Scientist: The target is inosine 5-monophosphate dehydrogenase from Planctomycetota, and the starting design is a 63-residue minibinder.

Target sequence: MKMGLYENMRTETVGRLALRDPVVVQENATIRDAVTAMRKNKLGCAIVLDRNRVPQGLFPESELTQLLSKNSAVVNEPISKHLKKDWPTVKITDPIARVLDALESRNVRFLIVVNEDGQLAGLTGQKGLMEYVAEHFPGQVNVQRIGGNPYPVDREGA

Starting design: MFFFIFNSDNDDEALLRAFELIYDRKSREFIRELTKLIRTGIKSPEAFYRRLMRLMRRFLESQ

How does the binder sit?

Colleague: The complexes are computed models, so every structure and binding outcome is a prediction, not a measurement. The binder has four helices. The first lies along the target's Val141 to Ile146, and the second covers the target helix bearing Gln126, Met130 and Ala134. The third meets target Leu5, Tyr6, Leu100 and Leu103, while the fourth rests against target Phe137.

Scientist: What happens with glutamine in place of the binder's Ile42?

Colleague: Predicted binding is greatly reduced. This loop isoleucine only grazes target Gly4 and Leu5, yet the variant has no reliable placement. Such light contacts hardly explain the loss; isoleucine may support the binder's own fold.

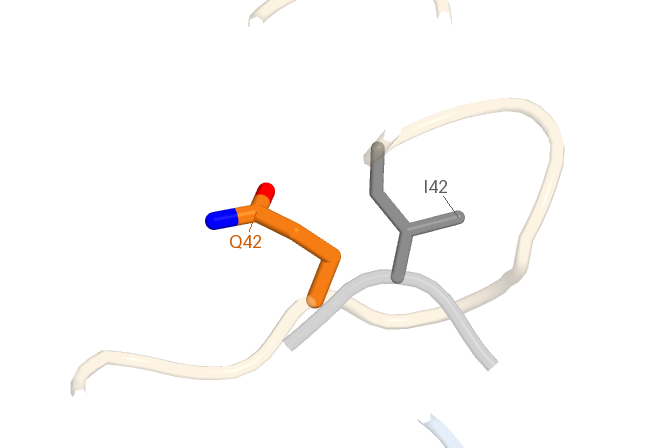
Glutamine in place of Ile42, with the old side chain gray and the new orange; target residues, blue in close-ups, are too distant to appear here. Dashes in these pictures mark polar contacts in a single prediction; some don't hold up in repeat predictions, and the text doesn't count them.

Scientist: And asparagine in place of Leu52, in the fourth helix?

Colleague: The modelled interaction gets much weaker. Leucine brushes target Met130 and Val133, and with asparagine the binder's position becomes uncertain. A polar amide probably disrupts hydrophobic packing just behind the interface.

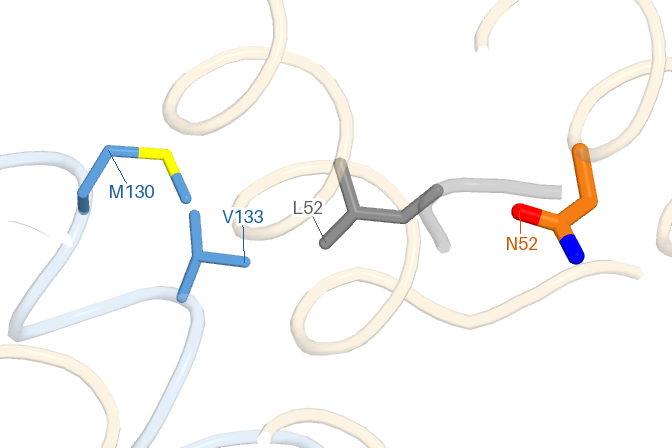
Asparagine in place of Leu52, overlaid on the earlier pose beside target Met130 and Val133.

Scientist: Methionine in place of Phe19, in the second helix?

Colleague: Predicted binding is reduced. The ring lies against target Gln126, Lys127 and Met130, whereas the variant cannot be placed with confidence. Flexible methionine may be a poor substitute for that broad, rigid surface.

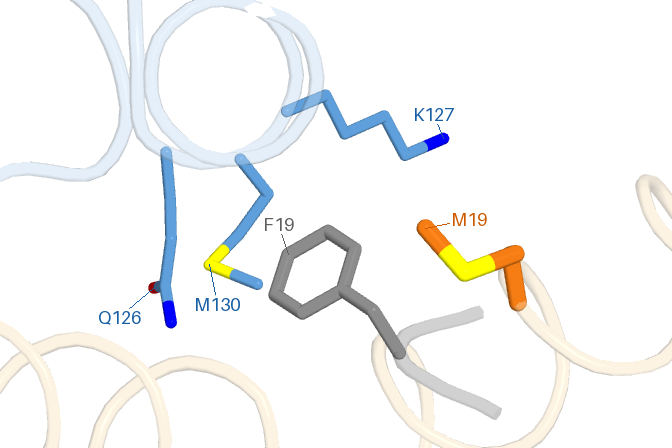
Methionine in place of Phe19, overlaid on the earlier pose beside target Gln126, Lys127 and Met130.

Scientist: What about proline in place of Phe4?

Colleague: It weakens the modelled interaction. Phe4 has no consistent target contact, yet the mutation leaves no dependable pose. Proline lacks a backbone amide hydrogen and may distort the first helix.

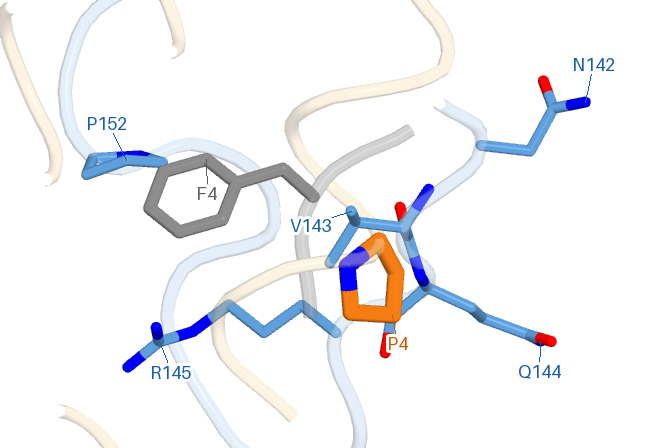
Proline in place of Phe4, overlaid on the earlier pose near target Asn142 to Arg145.

Scientist: Histidine in place of Phe6, in the same helix?

Colleague: Predicted binding is reduced. Phenylalanine rests on target Val141, and with histidine no clear binding arrangement emerges. The more polar ring presumably suits valine less well.

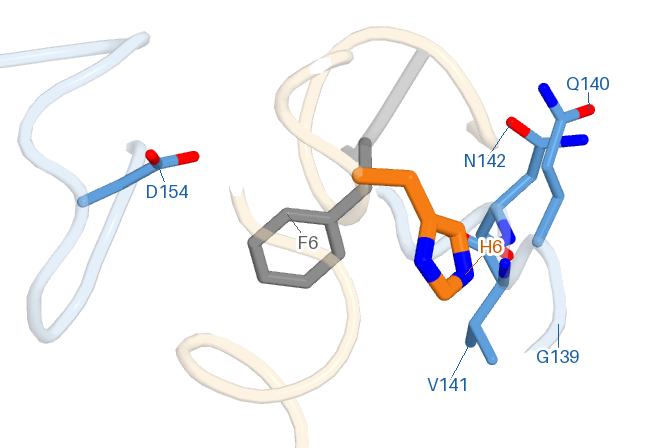
Histidine in place of Phe6, overlaid on the earlier pose near target Gly139 to Asn142.

Scientist: How does proline fare in place of Ile31?

Colleague: The modelled interaction gets weaker. Isoleucine fits against target Leu103 and Gln126, while the variant's placement is doubtful. Proline probably both sacrifices that packing and strains the third helix.

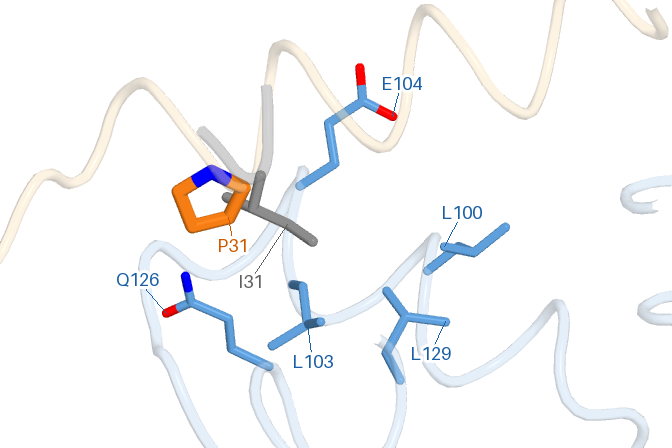
Proline in place of Ile31, near target Leu103, Glu104 and Gln126.

Scientist: And arginine in place of Asp12, in the second helix?

Colleague: Predicted binding is improved, and this becomes the working design. Aspartate touches only target Ala134; arginine also reaches target Glu135, where a positive charge plausibly fits better than a negative one. Elsewhere, binder Phe30 gains contact with target Met130, and binder Asp11 loses its hydrogen bond to the backbone of target Val141.

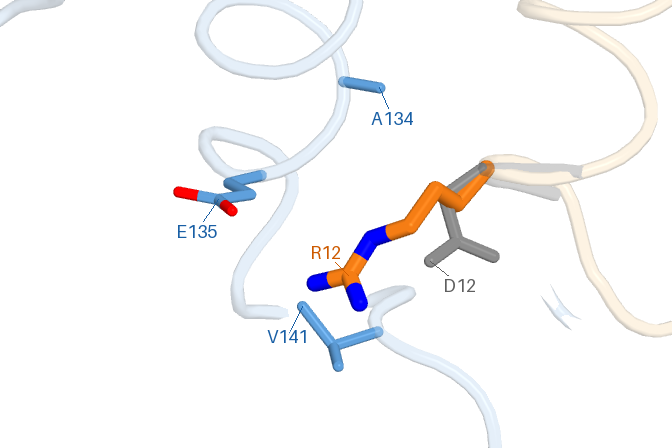
Arginine in place of Asp12, with the old binder overlaid on the new pose near target Ala134, Glu135 and Val141.

Scientist: Isoleucine in place of Leu34, in the third helix?

Colleague: That reduces predicted binding. Isoleucine presses on target Met130, which leucine only skims, but the binder moves and its Phe48 loses target Phe137. That loss may outweigh both the closer fit and a new contact between binder Glu46 and target Pro138.

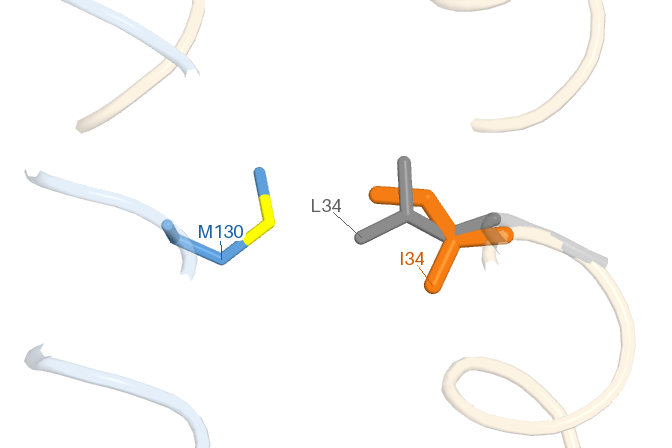
Isoleucine in place of Leu34, beside target Met130.

Scientist: Isoleucine in place of Leu15, in the second helix?

Colleague: The modelled interaction gets much stronger, so the mutation joins Arg12 in the working design. Leucine contacts target Met130, Ala134 and Phe137; isoleucine keeps the latter two. The binder resettles: its Arg28 hydrogen-bonds to the backbone of target Asn107 but nears the like-charged target Arg109, and its Tyr23 leaves target Gln126. The benefit may come from this overall reseating, since the local contacts do not explain it.

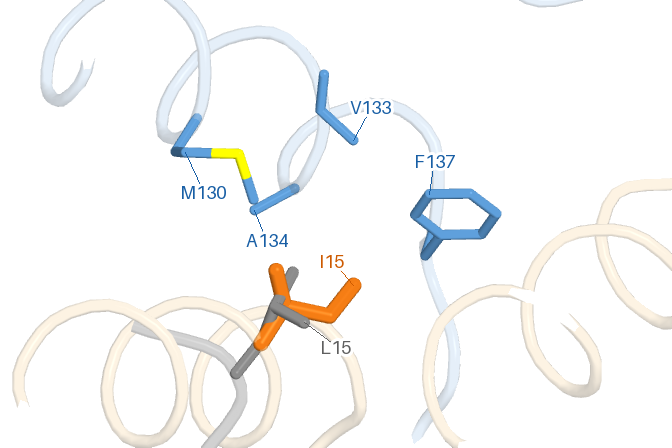
Isoleucine in place of Leu15, near target Met130, Val133, Ala134 and Phe137.

Scientist: What does proline do in place of Asp11?

Colleague: It improves predicted binding and is carried forward. In the working design, aspartate only grazes target Phe137 and Gly139. Proline settles against that aromatic ring as the pose adjusts. This position begins the second helix, where proline is generally well tolerated, so it probably adds nonpolar contact at little structural cost.

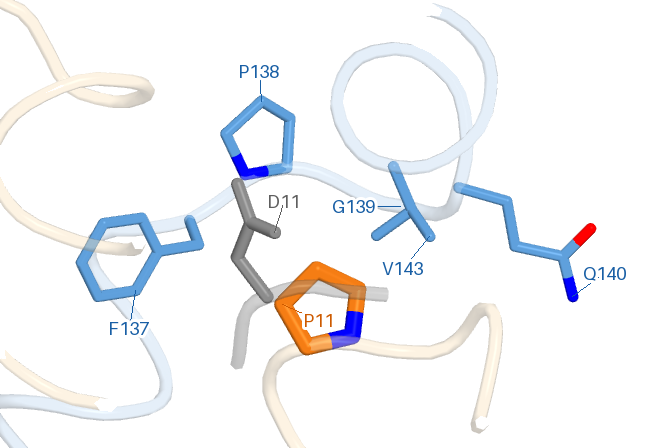
Proline in place of Asp11, near target Phe137 to Gln140.

Scientist: Isoleucine in place of Tyr49, in the fourth helix?

Colleague: Predicted binding is reduced. Both side chains contact target Phe137, and binder Pro11 even gains target Gly139 while binder Glu20 forms a salt bridge with target Lys127. The contacts leave the loss unexplained, though Phe137 may favor an aromatic partner here.

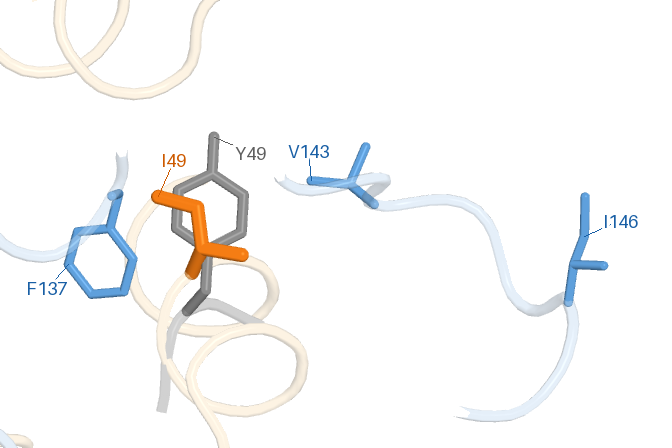
Isoleucine in place of Tyr49, near target Phe137, Val143 and Ile146.

Scientist: And phenylalanine in place of the neighboring Arg50?

Colleague: Predicted binding is essentially unchanged, so the working design stays. Neither residue consistently reaches the target. The binder shifts, bringing its Pro11 against target Gly139 and Val141 and its Glu46 against that same valine, without evident benefit.

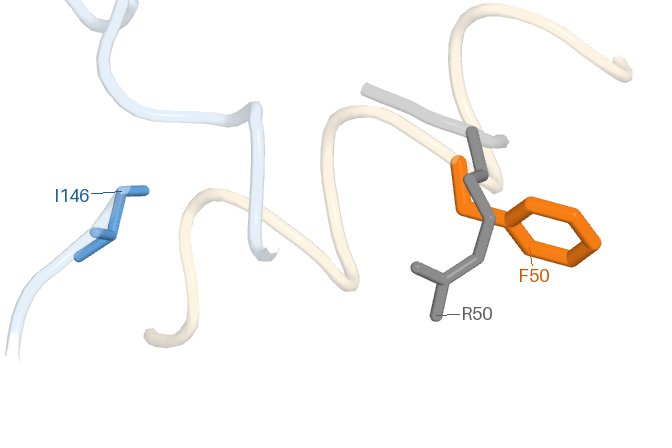
Phenylalanine in place of Arg50, with target Ile146.

Scientist: How does the trial of alanine in place of Ile31 go?

Colleague: The modelled interaction gets far weaker. Isoleucine sits against target Leu103, Glu104 and Gln126, which alanine scarcely reaches. As the pose moves, binder Ser27 loses hydrogen bonds to target Arg109 and Gln126, and binder Arg28 loses its bond to target Asn107. Isoleucine's bulk seems to position the third helix for these polar contacts.

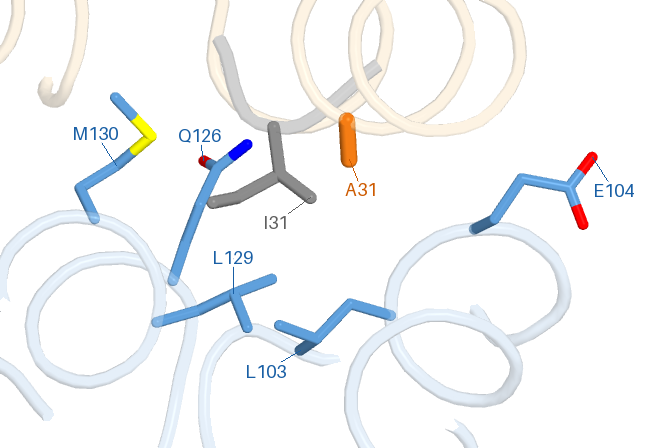
Alanine in place of Ile31, near target Leu103, Glu104 and Gln126.

Scientist: Isoleucine in place of Arg28, on that helix?

Colleague: The modelled interaction holds about steady, and the mutation is not kept. Arginine touches target Asn107 and Arg109, hydrogen-bonding to the former's backbone; isoleucine lies against target Asn107 and Val108. Relief from charge repulsion may offset the lost hydrogen bond.

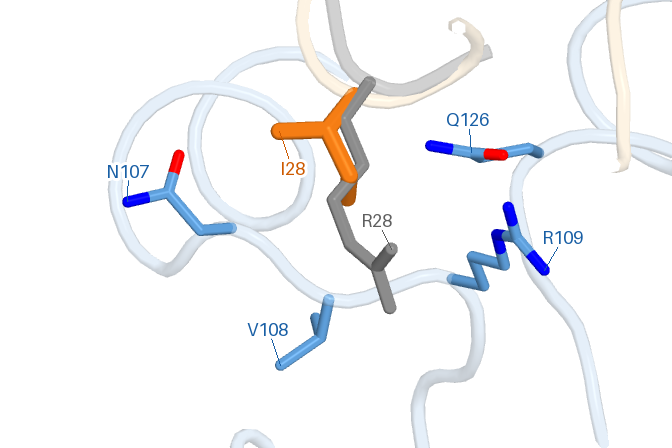
Isoleucine in place of Arg28, near target Asn107, Val108 and Arg109.

Scientist: What about phenylalanine in place of Leu16, in the second helix?

Colleague: Predicted binding is reduced. Either residue contacts target Glu131 and Ala134. Binder Leu52 gains target Phe137, but binder Arg12 loses target Glu135, suggesting that the larger ring disturbs its neighbor one turn away.

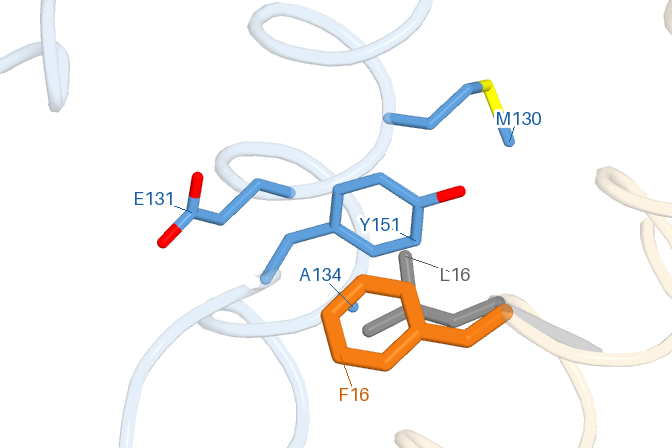
Phenylalanine in place of Leu16, with the old binder overlaid on the new pose near target Met130, Glu131 and Ala134.

Scientist: Methionine in place of Arg50?

Colleague: Predicted binding stays about the same, and arginine remains. Neither side chain holds a target contact, and a new one between binder Tyr49 and target Val141 makes no clear difference.

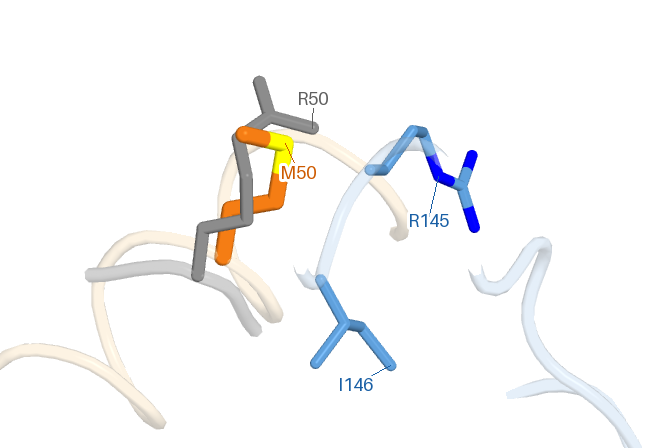
Methionine in place of Arg50, with target Arg145 and Ile146.

Scientist: And glutamine in place of Glu46, in the fourth helix?

Colleague: The modelled interaction is practically unchanged, so the working design stands. Glutamine touches target Val141, where glutamate has no regular partner, but this contact appears to add little.

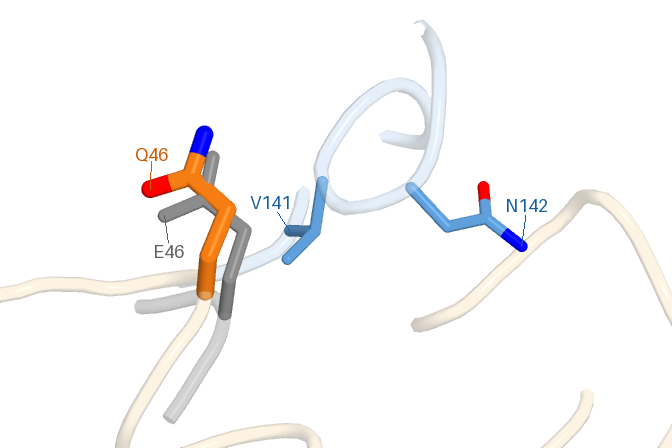
Glutamine in place of Glu46, near target Val141 and Asn142.

Scientist: Which design comes out best overall?

Colleague: The one with proline in place of Asp11, arginine in place of Asp12 and isoleucine in place of Leu15. Its predicted binding is greatly improved over the start, and its interface is modelled with confidence.

Final design: MFFFIFNSDNPREAILRAFELIYDRKSREFIRELTKLIRTGIKSPEAFYRRLMRLMRRFLESQ

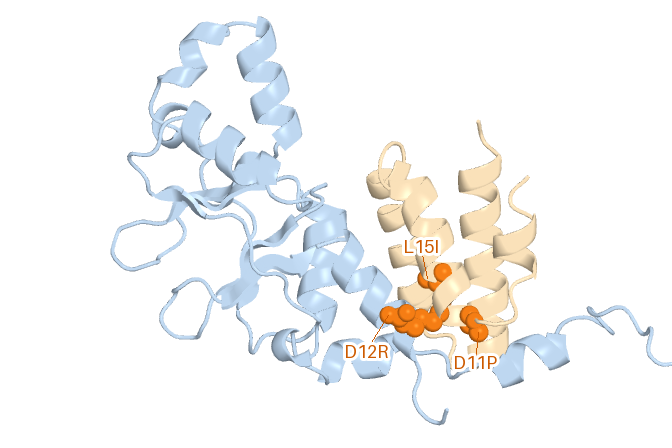
The whole final complex, with the target pale blue, the binder pale orange and side chains that differ from the start as orange spheres.

Scientist: So what does this target want from a binder?

Colleague: The predictions favor a second helix that presents compact nonpolar side chains, Pro11 and Ile15, to target Phe137, and a positive Arg12 that forms a salt bridge with target Glu135 in the final model. Further along the binder, they prefer leucine to phenylalanine at 16, and aromatic Phe19 against target Gln126, Lys127 and Met130.

On the other helices, they favor bulky Ile31 against target Leu103, leucine over isoleucine at 34 beside target Met130, and aromatic Tyr49 against target Phe137. Binder Ile38 on the target's Leu5 and Leu100 patch and binder Arg39 paired with target Asp101 appear in both starting and final models, though no trial tests them. Binder positions 28, 46 and 50 tolerate the substitutions tried.

The predictions argue against proline at binder positions 4 and 31, shrinking Ile31, and more polar replacements for Phe6, Ile42 and Leu52, even where direct contact with the target is slight.